# Nanobody replacements against a PepSY domain-containing protein

Target, a PepSY domain-containing protein from Roseobacteraceae: MSKLLLSTAAVLMLAAPAFAEDMKCNVPDQTTWMSQEDLTTMYVEQGYEVKNIKIDEGCYEIYGIDANGERVEIYVDPVTGIPVDAMSEESSDS

Starting nanobody binder, numbered sequentially: QVQLVETGGGSVQAGDSLTLSCAASERILGIVEMGWYRQVPGKEREPVAALNLVERKTNYADSVEGRFTISRDNAKNTMYLRMSSLKPEDTAVYYCAAKVYVPGLGIPDYWGQGTQVTVSS

Here is the predicted structure of the unmutated complex.
């Protein structure tokens, strides 16, 4: 008597909250932001060439050349100057 | 390179309060986390309190929660640990530490040299 038990692996997709926005940074109080001068100093001291800084998606965006001579465009947290990819990517790897 | 210096240690009686200070030798850009650790001779260094600047949260060891308060004064490049209701088991060398993002290098740790806190019963 061999019956295949119904293992209903119902993939219950718990509804994740919808992401309302595409903004990479959400720090509305700009008085807490690092100055562009300080941000430039932080990166230039490490061998970067900073060509421009823009505000985009609520972040600073650094345009320049890294210490290896490669062109870079980096979104950084405007309070700390830390790349947003460095703050958010730890869990994506296994 | 960045130097961290603790001050404010000393000898006090149980129930007293004490405030430790951690001053940086220069303005630090890219701080990820700052905190206090302590070490009793013959034991491993243990975390006491931390201020995470990325997540904008504070954390305390269970043994000190409600008695100790970490804070920071950006204008002075100084972090504080306000310790109240001190107990003999709080006796240790207290260290301040910082994790700092350095572009292209990572997040090195910086440590102070420590300050002694002694609490007599």
């Amino acid at each position: 008597m061999s019956k295949l038990l119904l293992s209903t692996a119902a993939v219950l997709m718990l509804a994740a909250p919808a992401f309302a926005e595409d903004m990479k940074c959400n720090v509305p109080d700009q008085t807490t932001w690092m100055s562009q001068e300080d941000l430039t100093t932080m990166y230039v001291e490490q061998g970067y060439e900073v060509k421009n800084i823009k505000i985009d998606e609520g972040c600073y965006e650094i345009y320049g050349i890294d210490a290896n001579g490669e062109r870079v465009e980096i979104y950084v947290d405007p309070v700390t100057g830390i790349p947003v990819d460095a703050m958010s990517e730890e869990s994506s790897d296994s | 390179q960045v130097q961290l210096v603790e001050t404010g240690g000393g000898s006090v009686q149980a129930g007293d309060s004490l405030t430790l200070s951690c001053a940086a030798s220069e303005r630090i850009l890219g701080i990820v986390e700052m905190g206090w650790y302590r070490q009793v001779p013959g034991k491993e260094r243990e975390p006491v309190a931390a201020l995470n600047l990325v997540e904008r949260k504070t954390n305390y060891a269970d043994s000190v929660e409600g008695r100790f308060t970490i804070s920071r004064d950006n204008a002075k490049n100084t972090m504080y640990l306000r310790m109240s209701s001190l107990k003999p088991e709080d006796t240790a060398v207290y260290y301040c530490a910082a994790k700092v993002y350095v572009p292209g290098l990572g997040i090195p740790d910086y440590w102070g040299q420590g300050t002694q806190v002694t609490v007599s019963s």

All structures and binding effects here are computed predictions, and none has been measured.

## Mutant 1

Q: In the starting binder, neither Thr58 (CDR2) nor Leu105 (CDR3) keeps steady contact with the target. What does T58I/L105R do?

A: The predicted effect is positive, and this mutant becomes the parent sequence. Ile58 makes no lasting contact, while Arg105 grazes target Gln46. A positive charge may suit this acidic target, but so light a touch explains little.

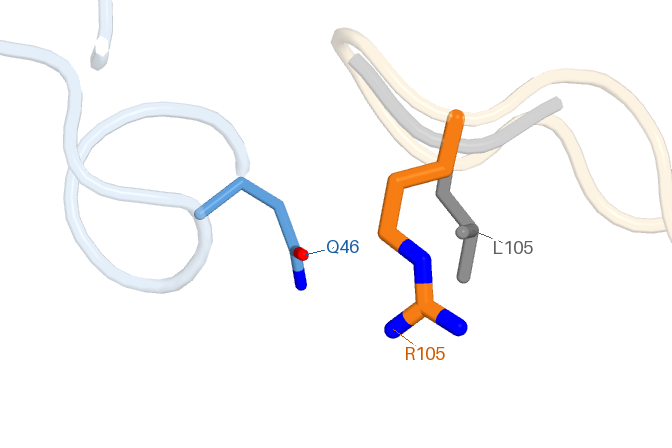
L105R beside target Gln46, with the old side chain gray, the new one orange and target residues blue. In every panel, a dashed line is a polar contact in that particular model; a bond that most other predictions lack is treated as absent in the text.

## Mutant 2

Q: Binder Arg27 (CDR1) forms a salt bridge with target Asp38, Val32 (CDR1) rests on target Ile82, and Arg105 grazes Gln46. How does R27Y/V32L/R105V fare?

A: It is predicted to bind far worse, so the parent sequence stays. The binder adopts a different pose, with Leu32 against target Met42 and Gln46, and neither Tyr27 nor Val105 in steady contact. Losing the salt bridge may have removed an anchor.

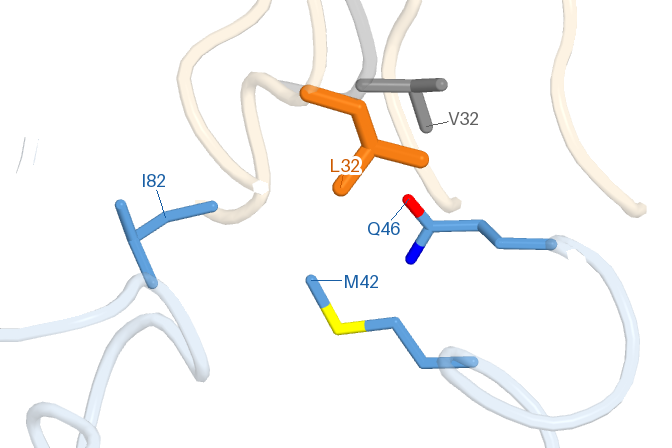
V32L with target Met42, Gln46 and Ile82, the old binder overlaid on the new pose.

## Mutant 3

Q: In CDR2, binder Leu53 brushes target Thr80 and Arg56 lies against target Val27, while Arg105 in CDR3 skims Gln46. What follows from L53W/R56I/R105N?

A: Predicted affinity is lower, and the mutant is dropped. Trp53 and Ile56 find no stable partner, though Asn105 still skims Gln46. The lost CDR2 contacts could be responsible, as could removing positive charges near an acidic target.

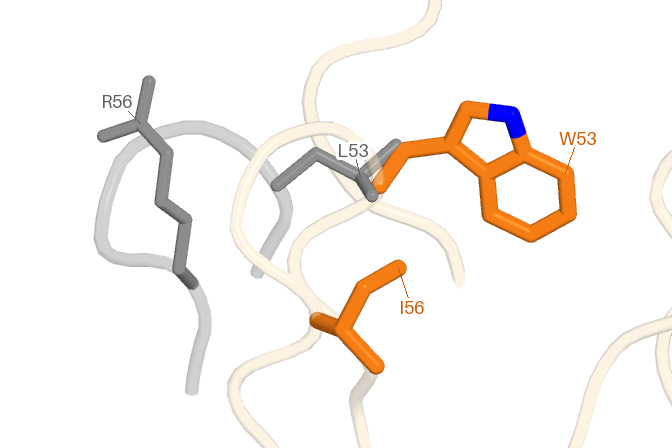
R56I and L53W, the old binder overlaid on the new pose, with no target residue near enough to draw.

## Mutant 4

Q: Binder Gly30 (CDR1) lightly touches target Met42, Thr80 and Ile82, and Arg56 leans on target Val27. What is expected of G30L/R56W?

A: It is expected to hurt greatly and is not kept. The binder has no reliable modelled placement, so new contacts cannot be read. Glycine may let the loop approach more closely than leucine allows, although the loss of Arg56 could also matter.

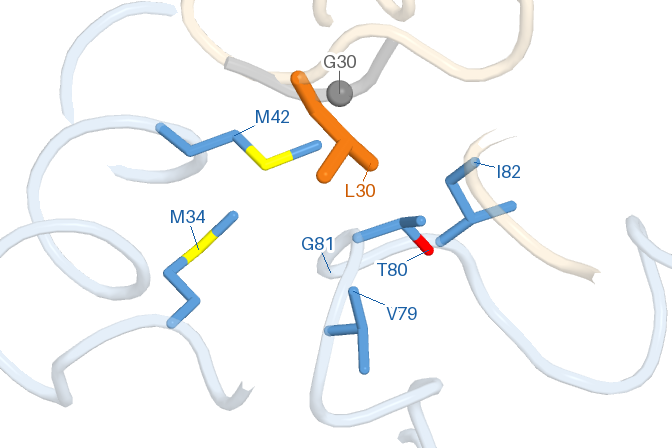
G30L overlaid on the earlier pose, near target Met42, Thr80 and Ile82.

## Mutant 5

Q: Binder Ile31 (CDR1) just reaches target Thr80 and Ile82, and Tyr101 (CDR3) sits against Met42, Ile82 and Pro83. How does I31V/Y101R compare?

A: The predicted effect is strongly negative, leaving the parent sequence unchanged. No dependable pose emerges. Putting a charged arginine in place of an aromatic ring on this hydrophobic patch seems the likelier cause.

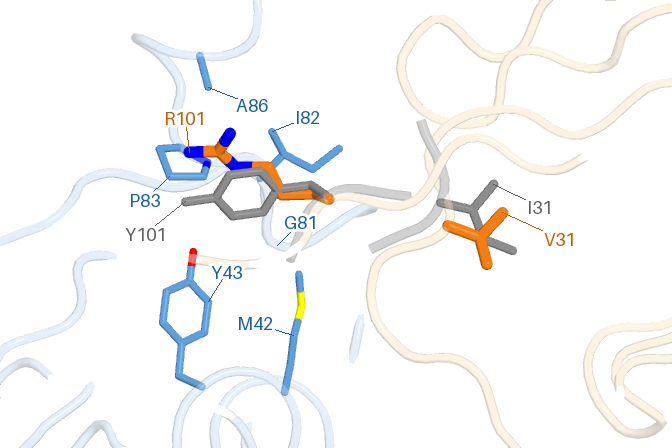
Y101R and I31V overlaid on the earlier pose, with target Met42, Ile82 and Pro83.

## Mutant 6

Q: Binder Leu29 (CDR1) lies along target Asp38, Thr41 and Met42, while Pro103 (CDR3) nestles among Met42, Tyr43, Gln46 and Tyr48. What does L29F/P103I do?

A: This mutant is expected to reduce affinity and is set aside. Phe29 additionally reaches target Met34, binder Gly30 gains a backbone-to-backbone hydrogen bond with Thr80, and Tyr101 meets Ala86. However, Ile103 and Tyr101 both lose Met42, and binder Val102 leaves Gln46. Proline's rigid ring probably helps hold CDR3 in shape.

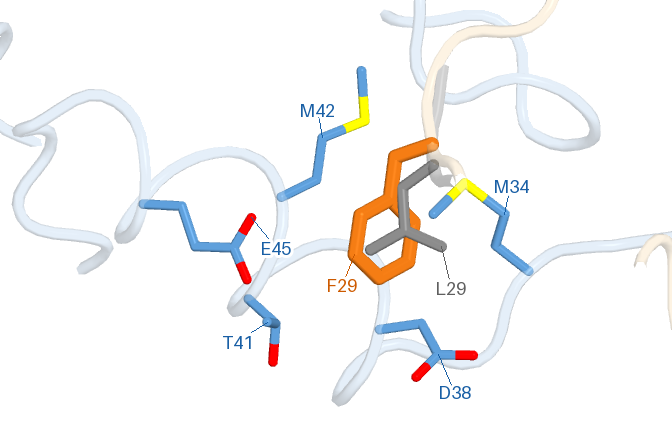
L29F with target Met34, Asp38, Thr41 and Met42.

## Mutant 7

Q: Binder Leu29 contacts target Asp38, Thr41 and Met42, Arg56 contacts Val27, and Tyr101 covers Met42, Ile82 and Pro83. What comes of L29Q/R56L/Y101F?

A: Predicted affinity is much lower, so the parent sequence remains. Phe101 keeps tyrosine's partners, Gln29 trades Thr41 for Met34, and Leu56 has no steady contact. The cost may come from a polar amide beside the methionines or from losing Arg56.

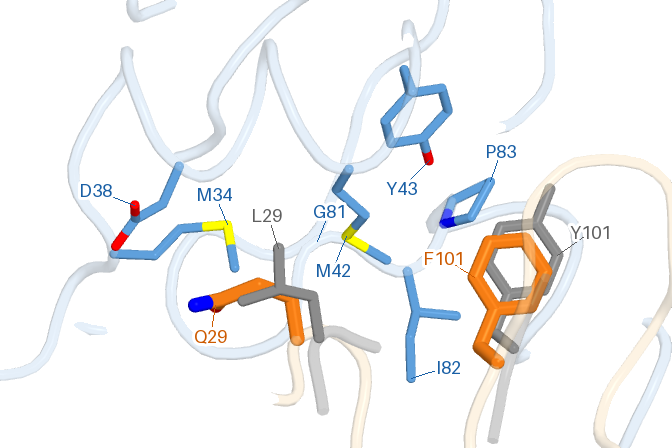
Y101F and L29Q with target Met34, Asp38, Met42, Ile82 and Pro83.

## Mutant 8

Q: Binder Leu29 rests on target Asp38, Thr41 and Met42, whereas Glu33 (CDR1) has no lasting partner. How does L29Y/E33T fare?

A: It is predicted to bind better and becomes the parent sequence. Tyr29 keeps leucine's contacts, adds Met34 and hydrogen-bonds to Asp38, a bond not seen in every later model. A ring with a polar tip plausibly suits this mixed surface. Thr33 makes no steady contact, but removing an acidic group may contribute.

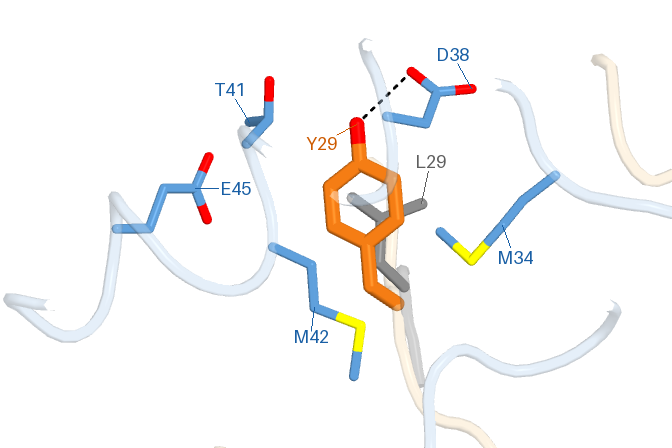
L29Y with target Met34, Asp38, Thr41 and Met42.

## Mutant 9

Q: Binder Leu53 brushes target Thr80, and Val102 (CDR3) sits against target Gln46. What is the effect of L53E/V102I?

A: The pair is expected to enhance affinity and is carried forward. Glu53 and Ile102 have the same partners as their predecessors, so the contacts do not explain the gain. The larger isoleucine might simply cover Gln46 more fully.

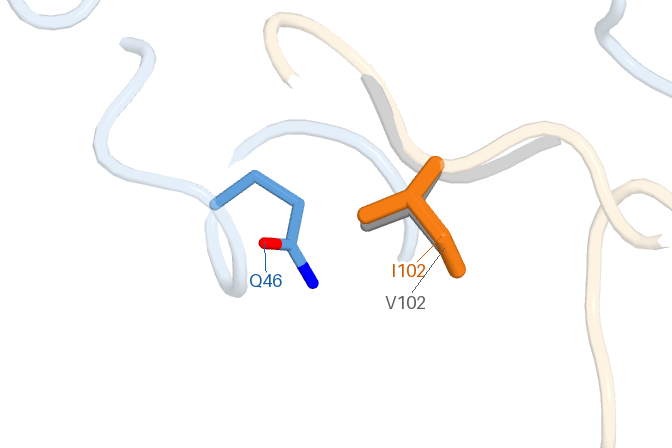
V102I beside target Gln46.

## Mutant 10

Q: Binder Ile31 skims target Thr80 and Ile82, Tyr101 covers Met42, Ile82 and Pro83, and Pro103 meets Met42, Tyr43, Gln46 and Tyr48. What does I31M/Y101W/P103F do?

A: The predicted effect is strongly negative, and the mutant is discarded. The replacements all retain the old partners, and Trp101 adds Ala86. Elsewhere, binder Arg56 gains target Val27 and binder Ile107 gains Glu90, but Ile102 loses Gln46. That loss echoes mutant 6, suggesting that CDR3 sits differently without its proline.

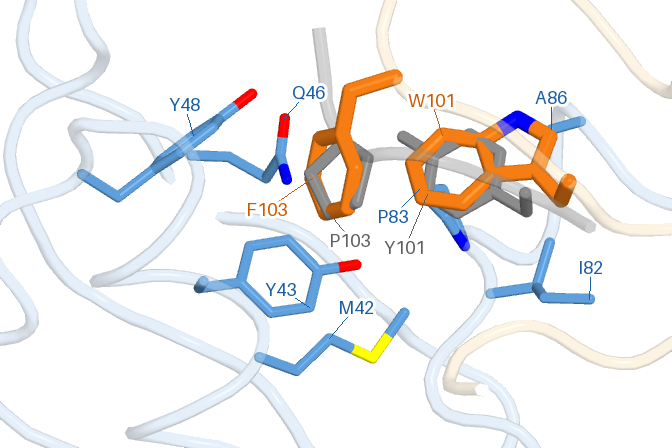
Y101W and P103F with target Met42, Tyr43, Gln46, Tyr48, Ile82 and Pro83.

## Mutant 11

Q: Binder Arg27 forms its salt bridge with target Asp38, and Tyr29 spans Met34, Asp38, Thr41 and Met42. What follows from R27N/Y29L?

A: The binder is predicted to bind much worse, so neither replacement is kept. Asn27 only grazes Asp38, and Leu29 misses Thr41. Neutral asparagine cannot form a salt bridge and leucine has no hydroxyl, so both probably loosen the hold around Asp38.

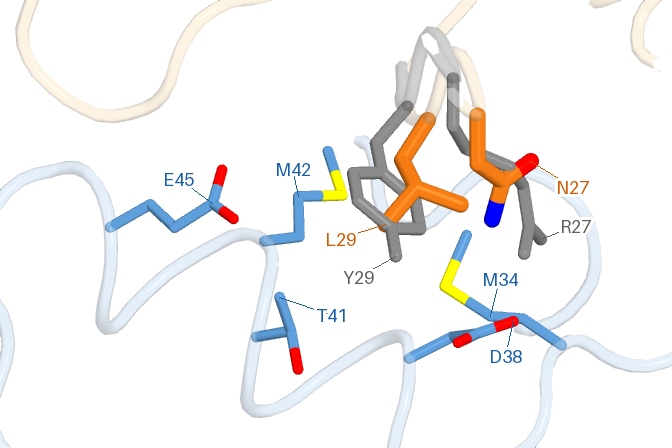
Y29L and R27N with target Met34, Asp38, Thr41 and Met42.

## Mutant 12

Q: Binder Lys99 (CDR3) has no steady target partner, while Tyr101 lies on target Met42, Ile82 and Pro83. How does K99R/Y101W compare?

A: Predicted affinity is about the same, and the parent sequence stays. Arg99 also lacks a partner. Trp101 extends to Tyr43 and Ala86, and binder Val32 picks up target Met87. The patch apparently has room for a larger ring, though broader contact brings no clear gain here.

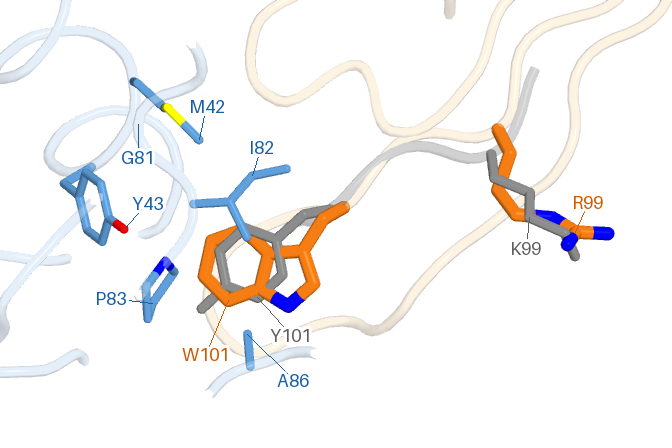
Y101W and K99R with target Met42, Tyr43, Ile82, Pro83 and Ala86.

## Mutant 13

Q: Binder Tyr29 spans target Met34, Asp38, Thr41 and Met42, and Arg56 forms a salt bridge with target Asp77 in the current parent sequence. What is expected of Y29A/R56Y?

A: It is expected to hurt badly and is dropped. The model cannot place the binder with confidence. Alanine is probably too small to cover tyrosine's site, and Tyr56 offers no charge to pair with Asp77.

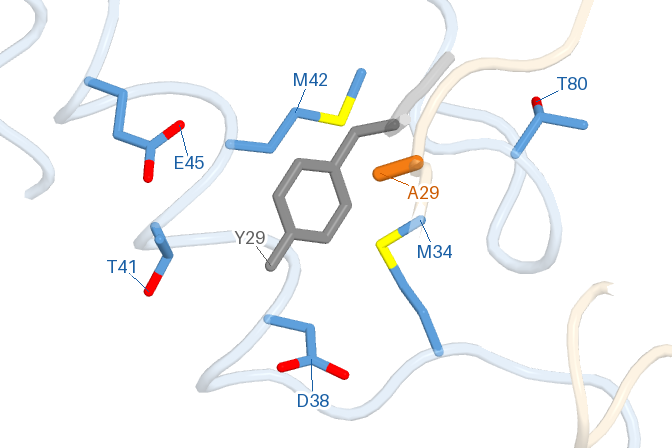
Y29A with target Met34, Asp38, Thr41 and Met42.

## Mutant 14

Q: Binder Arg56 pairs with target Asp77, and Tyr101 rests on Met42, Ile82 and Pro83. What does R56G/Y101L do?

A: Predicted affinity is far lower, so the parent sequence is retained. No trustworthy pose is found. Glycine cannot supply the salt bridge, and leucine, although hydrophobic, may lack the broad face this patch seems to favor.

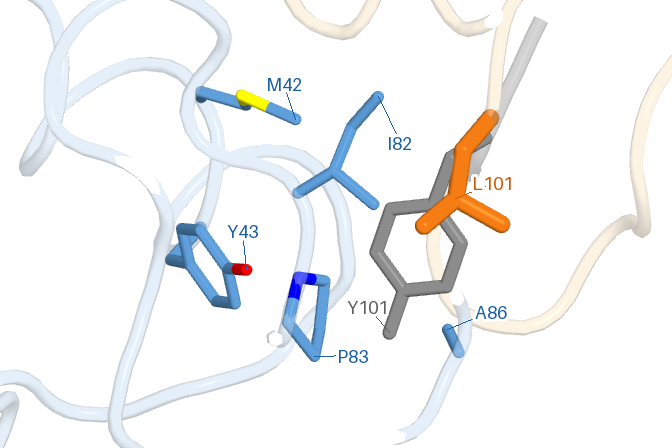
Y101L with target Met42, Ile82 and Pro83.

## Mutant 15

Q: Binder Gly30 lightly touches target Met42, Thr80 and Ile82, and Pro103 sits among Met42, Tyr43, Gln46 and Tyr48. How does G30W/P103T fare?

A: This pair is expected to reduce affinity sharply and is not kept. The binder's position is too uncertain to assign contacts. Tryptophan may crowd the space beside glycine, while threonine gives up proline's rigidity.

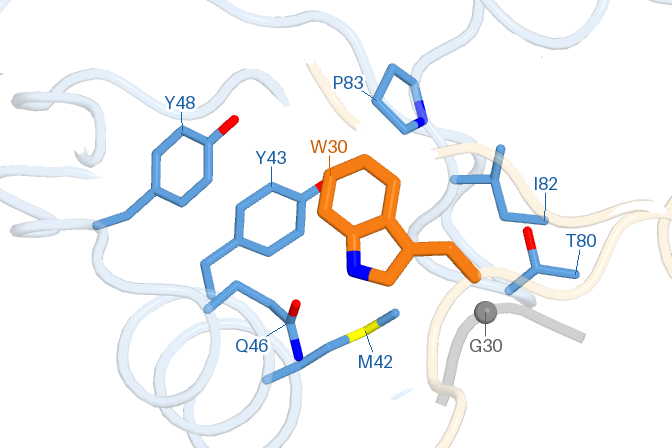
G30W with target Met42, Thr80 and Ile82.

## Mutant 16

Q: Binder Lys57 (CDR2) and Pro108 (CDR3) make no lasting target contact, while Tyr101 covers target Met42, Ile82 and Pro83. What comes of K57R/Y101W/P108Y?

A: The predicted effect is positive, and this mutant becomes the parent sequence. Trp101 adds Ala86, while Arg57 and Tyr108 have no steady partners. Since Y101W brought no gain alongside K99R, tryptophan alone cannot be credited, and the other replacements may act indirectly on loop shape.

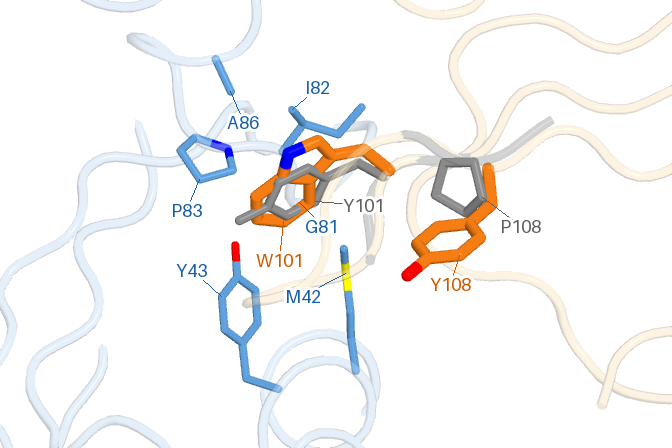
Y101W and P108Y with target Met42, Ile82, Pro83 and Ala86.

## What this target wants from a binder

The best design is mutant 16, which carries L29Y/E33T/L53E/K57R/T58I/Y101W/V102I/L105R/P108Y. It is predicted to bind far better than the starting nanobody, and its interface is modelled with confidence.

Final sequence: QVQLVETGGGSVQAGDSLTLSCAASERIYGIVTMGWYRQVPGKEREPVAALNEVERRINYADSVEGRFTISRDNAKNTMYLRMSSLKPEDTAVYYCAAKVWIPGRGIYDYWGQGTQVTVSS

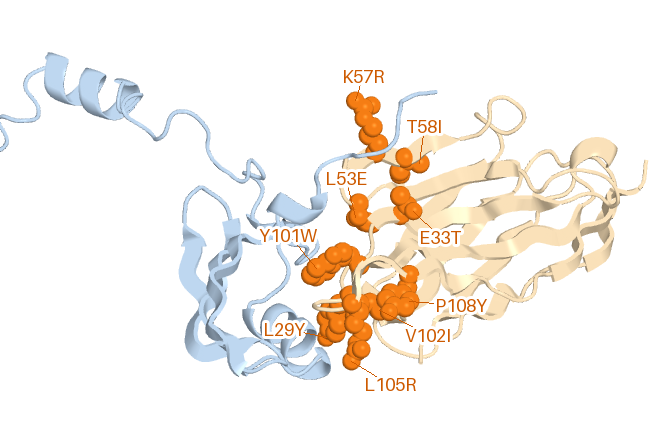
The whole final complex, with the target pale blue, the binder pale orange and side chains that differ from the start as orange spheres.

The predictions favor a hydrophobic core around target Met42. Binder position 101 suits a large aromatic, tyrosine or tryptophan, over Met42, Ile82 and Pro83. Position 103 favors proline against Met42, Tyr43, Gln46 and Tyr48, and position 29 favors tyrosine across Met34, Asp38, Thr41 and Met42. Branched hydrophobic side chains complete the surface, with binder Ile102 on target Gln46 and Val54 on Met87.

They also favor arginines flanking this core: binder Arg27 for target Asp38, and binder Arg56 for Asp77 and neighboring Val79.

The predictions argue against removing either arginine, adding bulk at binder Gly30, replacing Pro103, shrinking Tyr29 or putting a non-aromatic residue at 101. Every mutant combines replacements, so these preferences are inferred from recurring patterns.